# Side-chain swaps in a minibinder against anthranilate synthase component II

The starting design was a 71-residue minibinder modelled against aminodeoxychorismate/anthranilate synthase component II from Sphingomonadaceae. All structures and effects described here came from computation and may differ from real binding.

Target sequence: MLVDQLLSLGAEVPVVRNDALSVAAALSSDADALLVSPGPAGPEDAGISVPLAAACIAARRPLLGVCLGHQAIALAAGGSVERTLPVHGKTAAVAHDGSGLFERLPSPLTMTRYHSLAVAVPGPDLVANAHSEDGTIMGLRHPAAPVHGVQFHPESVASEQGRDLLENFLRLAA

Starting design: ARVRVFRVYRRRRRRRGRRWLWRATITRIGGGVVVVVLRIDRFDDDDARFLLELLARFDNVVVIIRFPSRR

The predicted pose of the binder on its target:
């Protein structure tokens, strides 16, 4: 419905070469904020996700990474991602410290998990500000750059207050 | 890699004369990644809802957000 209406209004088709130019285009697009979505591959196989996260940290450019994007942020900050037992669309209680994206939200929040990879080490500069009961890091923030990650899927109908979480990101990015 | 840019407007149903206009540019890049450039005319609940809809419908998306009040 909404996406179809957006696509029907018009198109411009510029030709751009190589992936390195795509990262430069993203940063040079005069972006106020960026969001990196979930994806089926691991973060190292997800195109520009890791180098884009690194560039956003360095430039202090607002960034939200969701699932795959959250893992890309951890890798970009020098952390690690490991395989876990798969979670396919199950809800979990996510406890958080009320910082960053979680400002003024209740703790815990019920969130949908859909992943087989998780952050093992967040990196020396990242703060893990949310966890599930099994200890999985569910939220990351950078203390100096407006860069945030969540392992869960705020877009799922079973996730609590996903809209409020995205509103918090947009306010932090403004 | 070849990149295509689609300029897309979001238009809400008219409600007491109100009209919302969003411009989204959709680009496919290597590795199946889609870049969406979203210009937000006014931050409100509809913008967060639109982002949730994008996340629910698309994998491998980078959304570039622009606030027009900065210009």
């Amino acid at each position: 419905m909404l996406v179809d209406q957006l696509l029907s209004l018009g198109a411009e088709v510029p030709v751009v070469r190589n992936d390195a130019l795509s990262v430069a285009a993203a940063l040079s697009s005069d972006a106020d904020a960026l969001l990196v979505s979930p994806g089926p591959a691991g973060p190292e196989d997800a195109g520009i996700s890791v180098p884009l996260a690194a560039a956003c940290i360095a430039a202090r450019r607002p960034l939200l990474g969701v699932c795959l994007g959250h893992q890309a942020i951890a890798l970009a900050a020098g952390g690690s991602v490991e395989r876990t037992l798969p979670v396919h669309g199950k809800t979990a209680a996510v406890a958080h410290d009320g910082s960053g994206l979680f400002e003024r939200l209740p703790s815990p929040l019920t969130m949908t998990r859909y992943h087989s990879l998780a952050v093992a080490v967040p990196g020396p500069d990242l703060v893990a500000n949310a966890h599930s009961e099994d200890g999985t890091i569910m939220g990351l923030r950078h203390p100096a750059a407006p860069v945030h990650g969540v392992q869960f899927h705020p877009e799922s109908v079973a996730s609590e207050q996903g809209r409020d979480l995205l509103e918090n990101f947009l306010r932090l990015a403004a | 890699a070849r990149v295509r840019v689609f300029r897309v407007y979001r238009r809400r149903r008219r409600r007491r004369g109100r009209r919302w206009l969003w411009r989204a540019t959709i680009t496919r890049i290597g590795g199946g990644v889609v870049v969406v450039v979203l210009r937000i005319d006014r931050f409100d609940d509809d913008d967060a809802r639109f982002l949730l809809e994008l996340l629910a419908r698309f994998d491998n998306v980078v959304v570039i957000i622009r606030f027009p009040s900065r210009r």

The binder's fourth strand paired through its backbone with target residues D32 to S37. Its helix rested against target P154, E155 and the R163–L170 helical face, while its first strand lay along the target's N-terminal segment. Each variant was compared with the best design so far, the parent sequence.

## R57I + V61A + R66Y

In silico, the affinity of R57I + V61A + R66Y was on par with that of the parent sequence, which was retained. Binder position 57 exchanged target V3 for Q5, and Y66 settled against target D30 and A31. Binder A61 kept its hydrogen bonds to target S37, as expected for bonds made by the backbone.

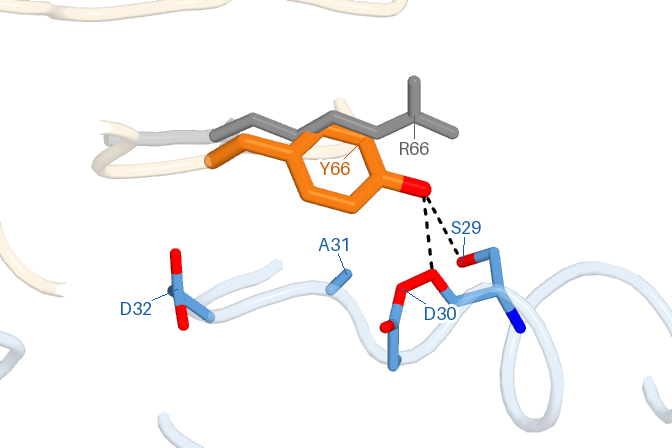
R66Y beside target S29, D30, A31 and D32, with the old side chain gray, the new one orange and target residues blue. Only one of the repeated predictions is pictured each time, with dashes for its possible hydrogen bonds; the text counts only contacts that most of the models share.

## D45R

D45R was predicted to tighten the binder's hold and was carried forward. In the binder's helix, D45 had placed a negative charge near target E167. Arginine formed a salt bridge with that glutamate and also lay against target R163. Turning repulsion into attraction probably outweighed the new proximity of two positive charges.

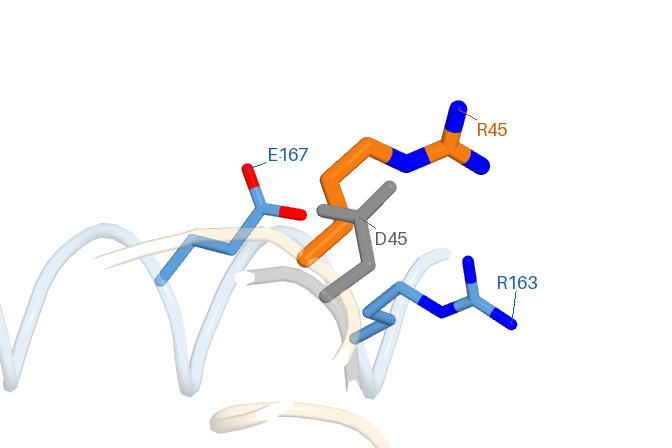
D45R with target R163 and E167.

## V8D + L55S + V61L + R70F

Following V8D + L55S + V61L + R70F, the binder was expected to bind far more weakly, and the variant was dropped. It could not be placed reliably on the target, so its contacts were unknown. Binder V8 had touched target L6, and L55 had rested against target L35, S37, V66 and E155. Making both polar plausibly removed hydrophobic support, although the swaps at strand position 61 and loop position 70 may also have contributed.

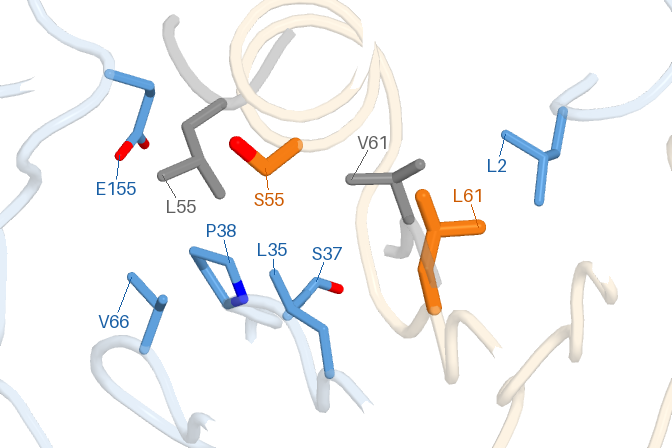
V61L and L55S with target L2, L35, S37, P38, V66 and E155.

## F6M + F43Q

F6M + F43Q was predicted to preserve affinity, and the parent sequence stayed. The pose shifted, taking binder position 6 from target L7–G10 to V16 and N18. In the loop before the binder's helix, Q43 only grazed target L170 and A174, whereas phenylalanine had leaned on L170 and R171. New contacts elsewhere may have compensated.

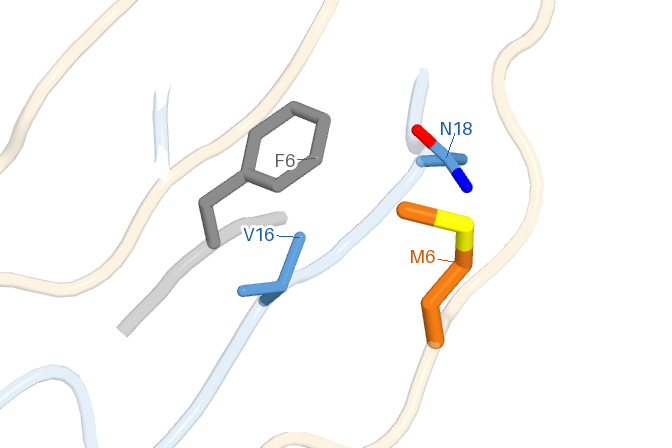
F6M with target V16 and N18, the old binder overlaid on the new pose.

## F43P + I64A

F43P + I64A improved modelled binding and was adopted. Binder P43 kept the contact with target L170 and reached A174, and its ring may have stiffened the loop. On the fourth strand, A64 largely gave up isoleucine's contacts with target L27 and A31. Neither swap could be credited separately.

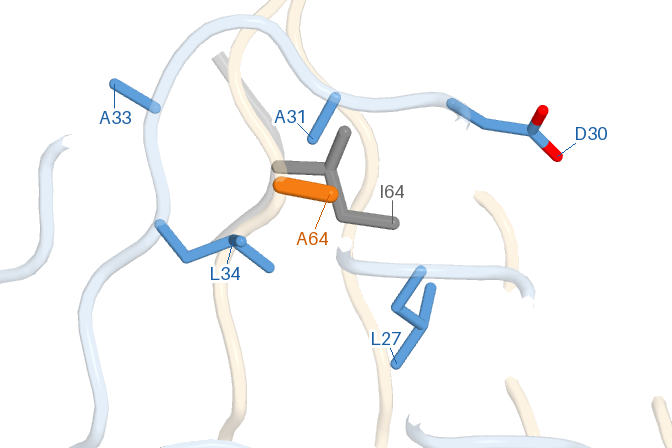
I64A with target L27, D30, A31, A33 and L34.

## R2V + R7Y

The computed affinity of R2V + R7Y matched that of the parent sequence, which was kept. Binder position 2 lost a marginal contact, and Y7, on the first strand, traded a salt bridge with target E12 for a light touch on G10. That bridge apparently contributed little.

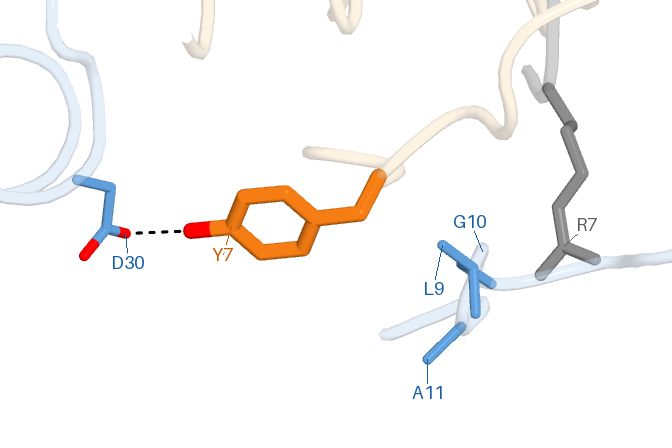
R7Y with target L9, G10, A11 and D30, the old binder overlaid on the new pose.

## T27F + L55M

T27F + L55M gave a tighter predicted hold and became the parent sequence. Binder M55 kept leucine's contacts with target L35, S37 and E155 and added V66 and L166, suggesting that a longer, flexible side chain suited this largely hydrophobic site. On the binder's second strand, F27 just reached target V23, where threonine had made no steady contact. The two contributions were not separated.

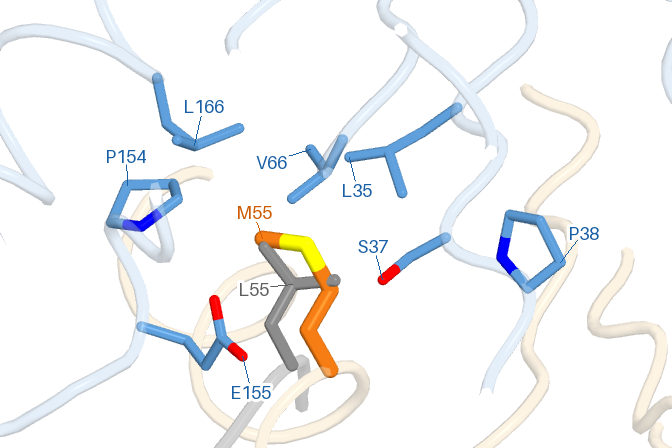
L55M with target L35, S37, P38, V66, P154, E155 and L166.

## V63I

After V63I, the binder was expected to bind about as strongly as before, and the swap was not kept. Both residues paired through the backbone with target L35 and lay against it. The extra carbon found no new partner.

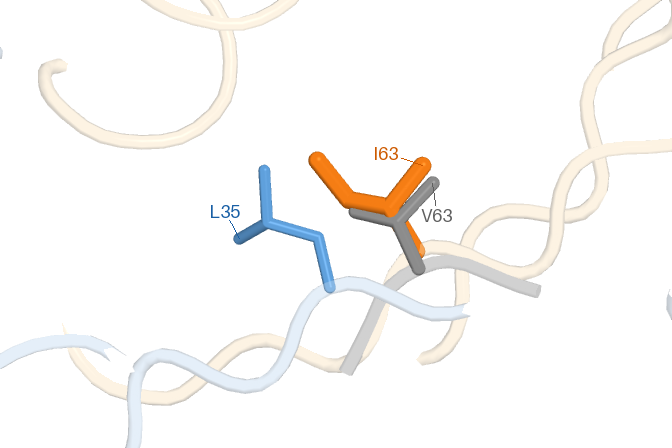
V63I with target L35.

## V3I + N60L + F67Y

V3I + N60L + F67Y lowered predicted affinity and was discarded. Binder position 3 remained peripheral, while L60 gained backbone bonds to target S37 and P38. In the binder's C-terminal loop, Y67 kept its backbone bond to target D32 but lost contact with A33 and A173. A hydroxyl may have suited those alanines poorly, though this swap was not tested alone.

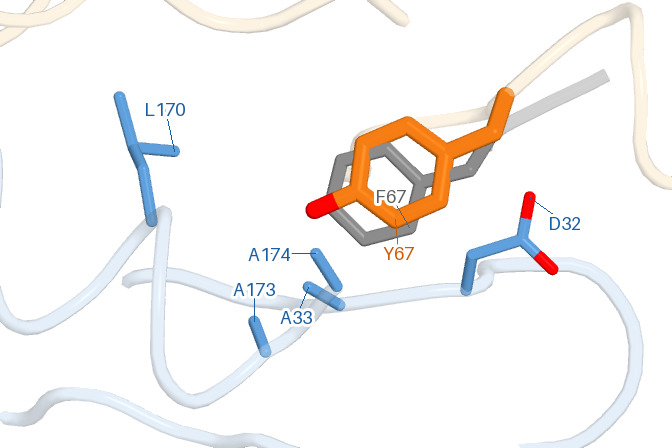
F67Y with target D32, A33, L170, A173 and A174.

## V62L

V62L was neutral for modelled binding and was not adopted. On the binder's fourth strand, leucine kept valine's contact with target V36 and added L27. Binder V35 meanwhile lost its own contact with target L27, so the net gain may have been small.

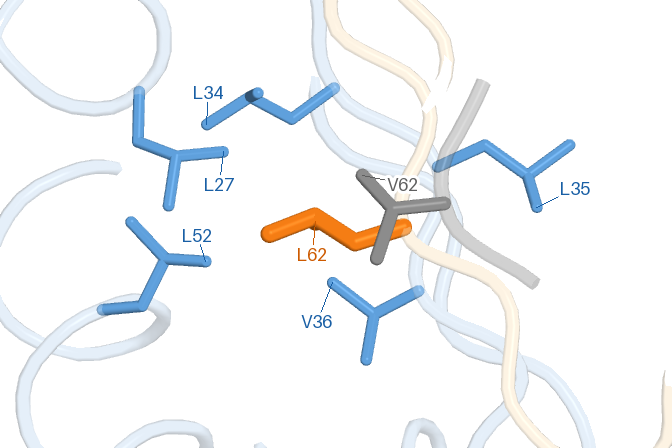
V62L with target L27, L34, L35, V36 and L52.

## D44N + F67T

In silico, affinity declined with D44N + F67T, and the parent sequence stayed. Binder position 44 only brushed target L170 before and after. T67 kept the backbone bond to target D32 but lost the ring's packing against D32, A33, A173 and A174, the likelier cause of the decline.

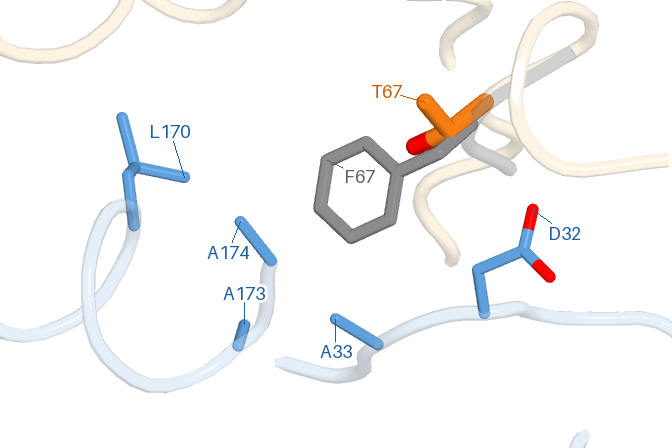
F67T with target D32, A33, L170, A173 and A174.

## I29F + D47G + F58Y + V62L

I29F + D47G + F58Y + V62L tightened the predicted hold and was carried forward. Binder F29 extended isoleucine's contact with target V23 to D19 and A20, and L62 added target A24. Binder F27 and V35 also gained contacts on that target helix. Binder G47 remained marginal, and Y58 lost target L7. Broader coverage of the helix was a plausible explanation, although V62L alone had been neutral.

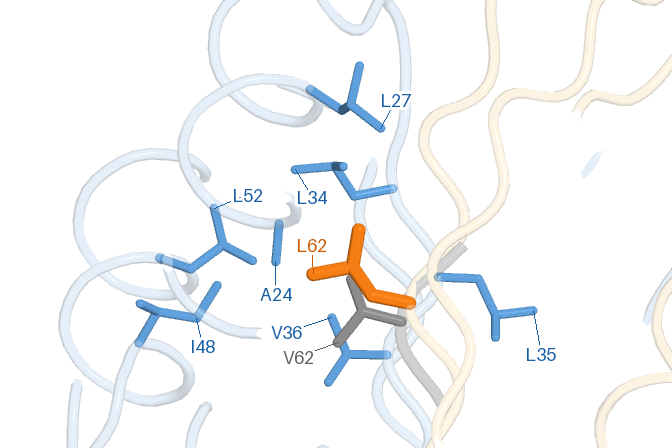
V62L with target A24, L27, L34, L35, V36, I48 and L52.

## V63I + R66K

With V63I + R66K, the binder was expected to bind far more weakly, and the pair was rejected. Binder I63 kept its contacts with target L35, and K66 preserved arginine's salt bridge to target D30 while adding a hydrogen bond. Elsewhere, binder V35, L51 and L62 lost hydrophobic contacts. The earlier neutrality of V63I pointed toward R66K or the combination, but the local contacts did not explain so large a drop.

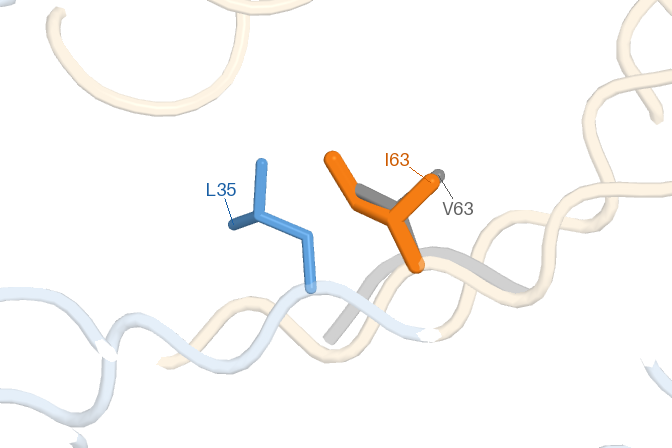
V63I with target L35.

## A1L + F6V + V8W + A48T

A1L + F6V + V8W + A48T sharply lowered computed affinity and was dropped. At the binder's N-terminal end, L1 met target D19, position 6 moved from target L7 to G10, and W8, like valine, found no steady partner. Binder T48 still lay against target L166 and E167. Its branched, polar side chain may have fitted the helix contact less well than alanine, but no single cause was established.

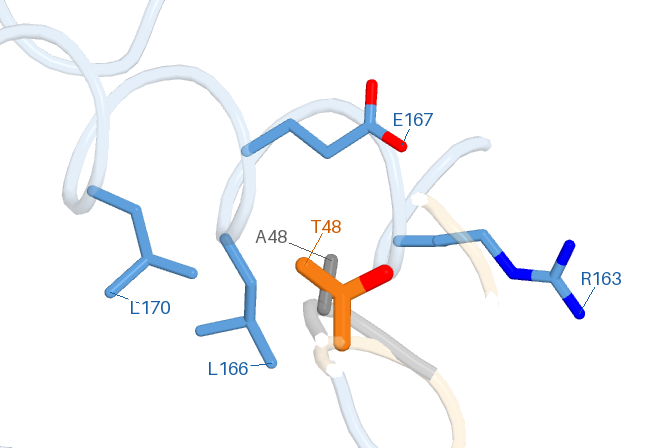
A48T with target R163, L166, E167 and L170.

## V33Q + V37L + L52M

V33Q + V37L + L52M improved modelled binding and was adopted. On the binder's third strand, Q33 made fuller contact with target A20, and L37 stayed against target L27. In the binder's helix, M52 kept all of leucine's partners: target P154, E155, G162, R163 and L166. A subtly better fit was possible, but the contacts did not identify the source of the gain.

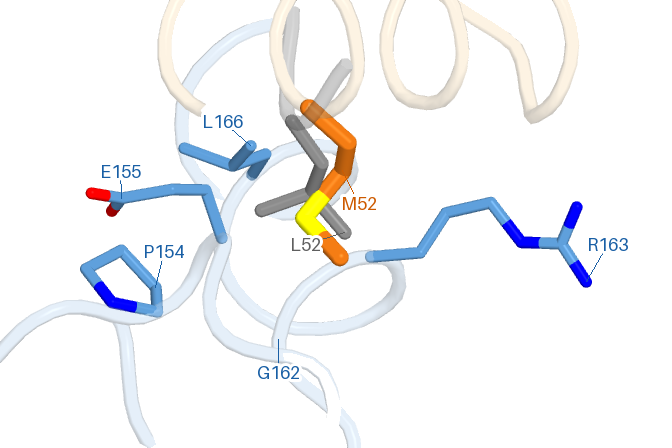
L52M with target P154, E155, G162, R163 and L166.

## What the predictions favored

The last variant was the best overall, with far stronger predicted binding than the starting design and a confidently modelled interface.

Final design: ARVRVFRVYRRRRRRRGRRWLWRATIFRFGGGQVVVLLRIDRPDRDGARFLMELMARYDNVLVAIRFPSRR

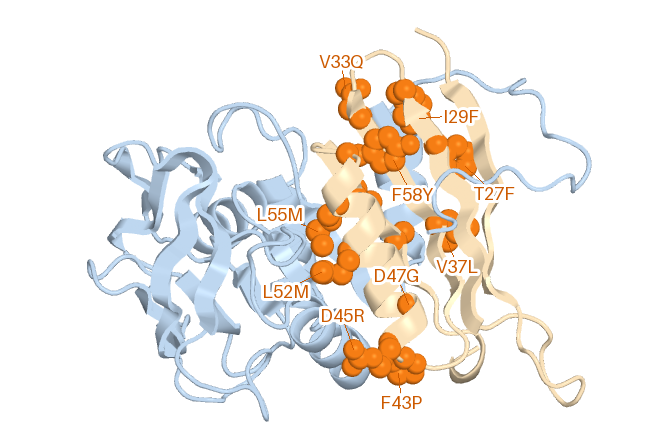
The final complex, with the target pale blue, the binder pale orange and side chains that differ from the start as orange spheres.

The predictions favored a binder strand, positions 61–65, paired with target D32–S37 and flanked by hydrophobic packing. On one side, flexible methionines at binder positions 52 and 55 lay against target E155, L166 and their neighbors, with a small A48 and a compact P43 along the same target helix. On the other, binder F27, F29, V35 and L37 covered the target's A20–L27 helix. The clearest single gain came from a positive charge at binder position 45, facing target E167.

The models argued against an acidic residue at binder position 45. More tentatively, since these swaps came in groups, they disfavored a small polar residue at 55, threonine at 48, lysine at 66, and replacing F67, whose ring sat among target A33, A173 and A174.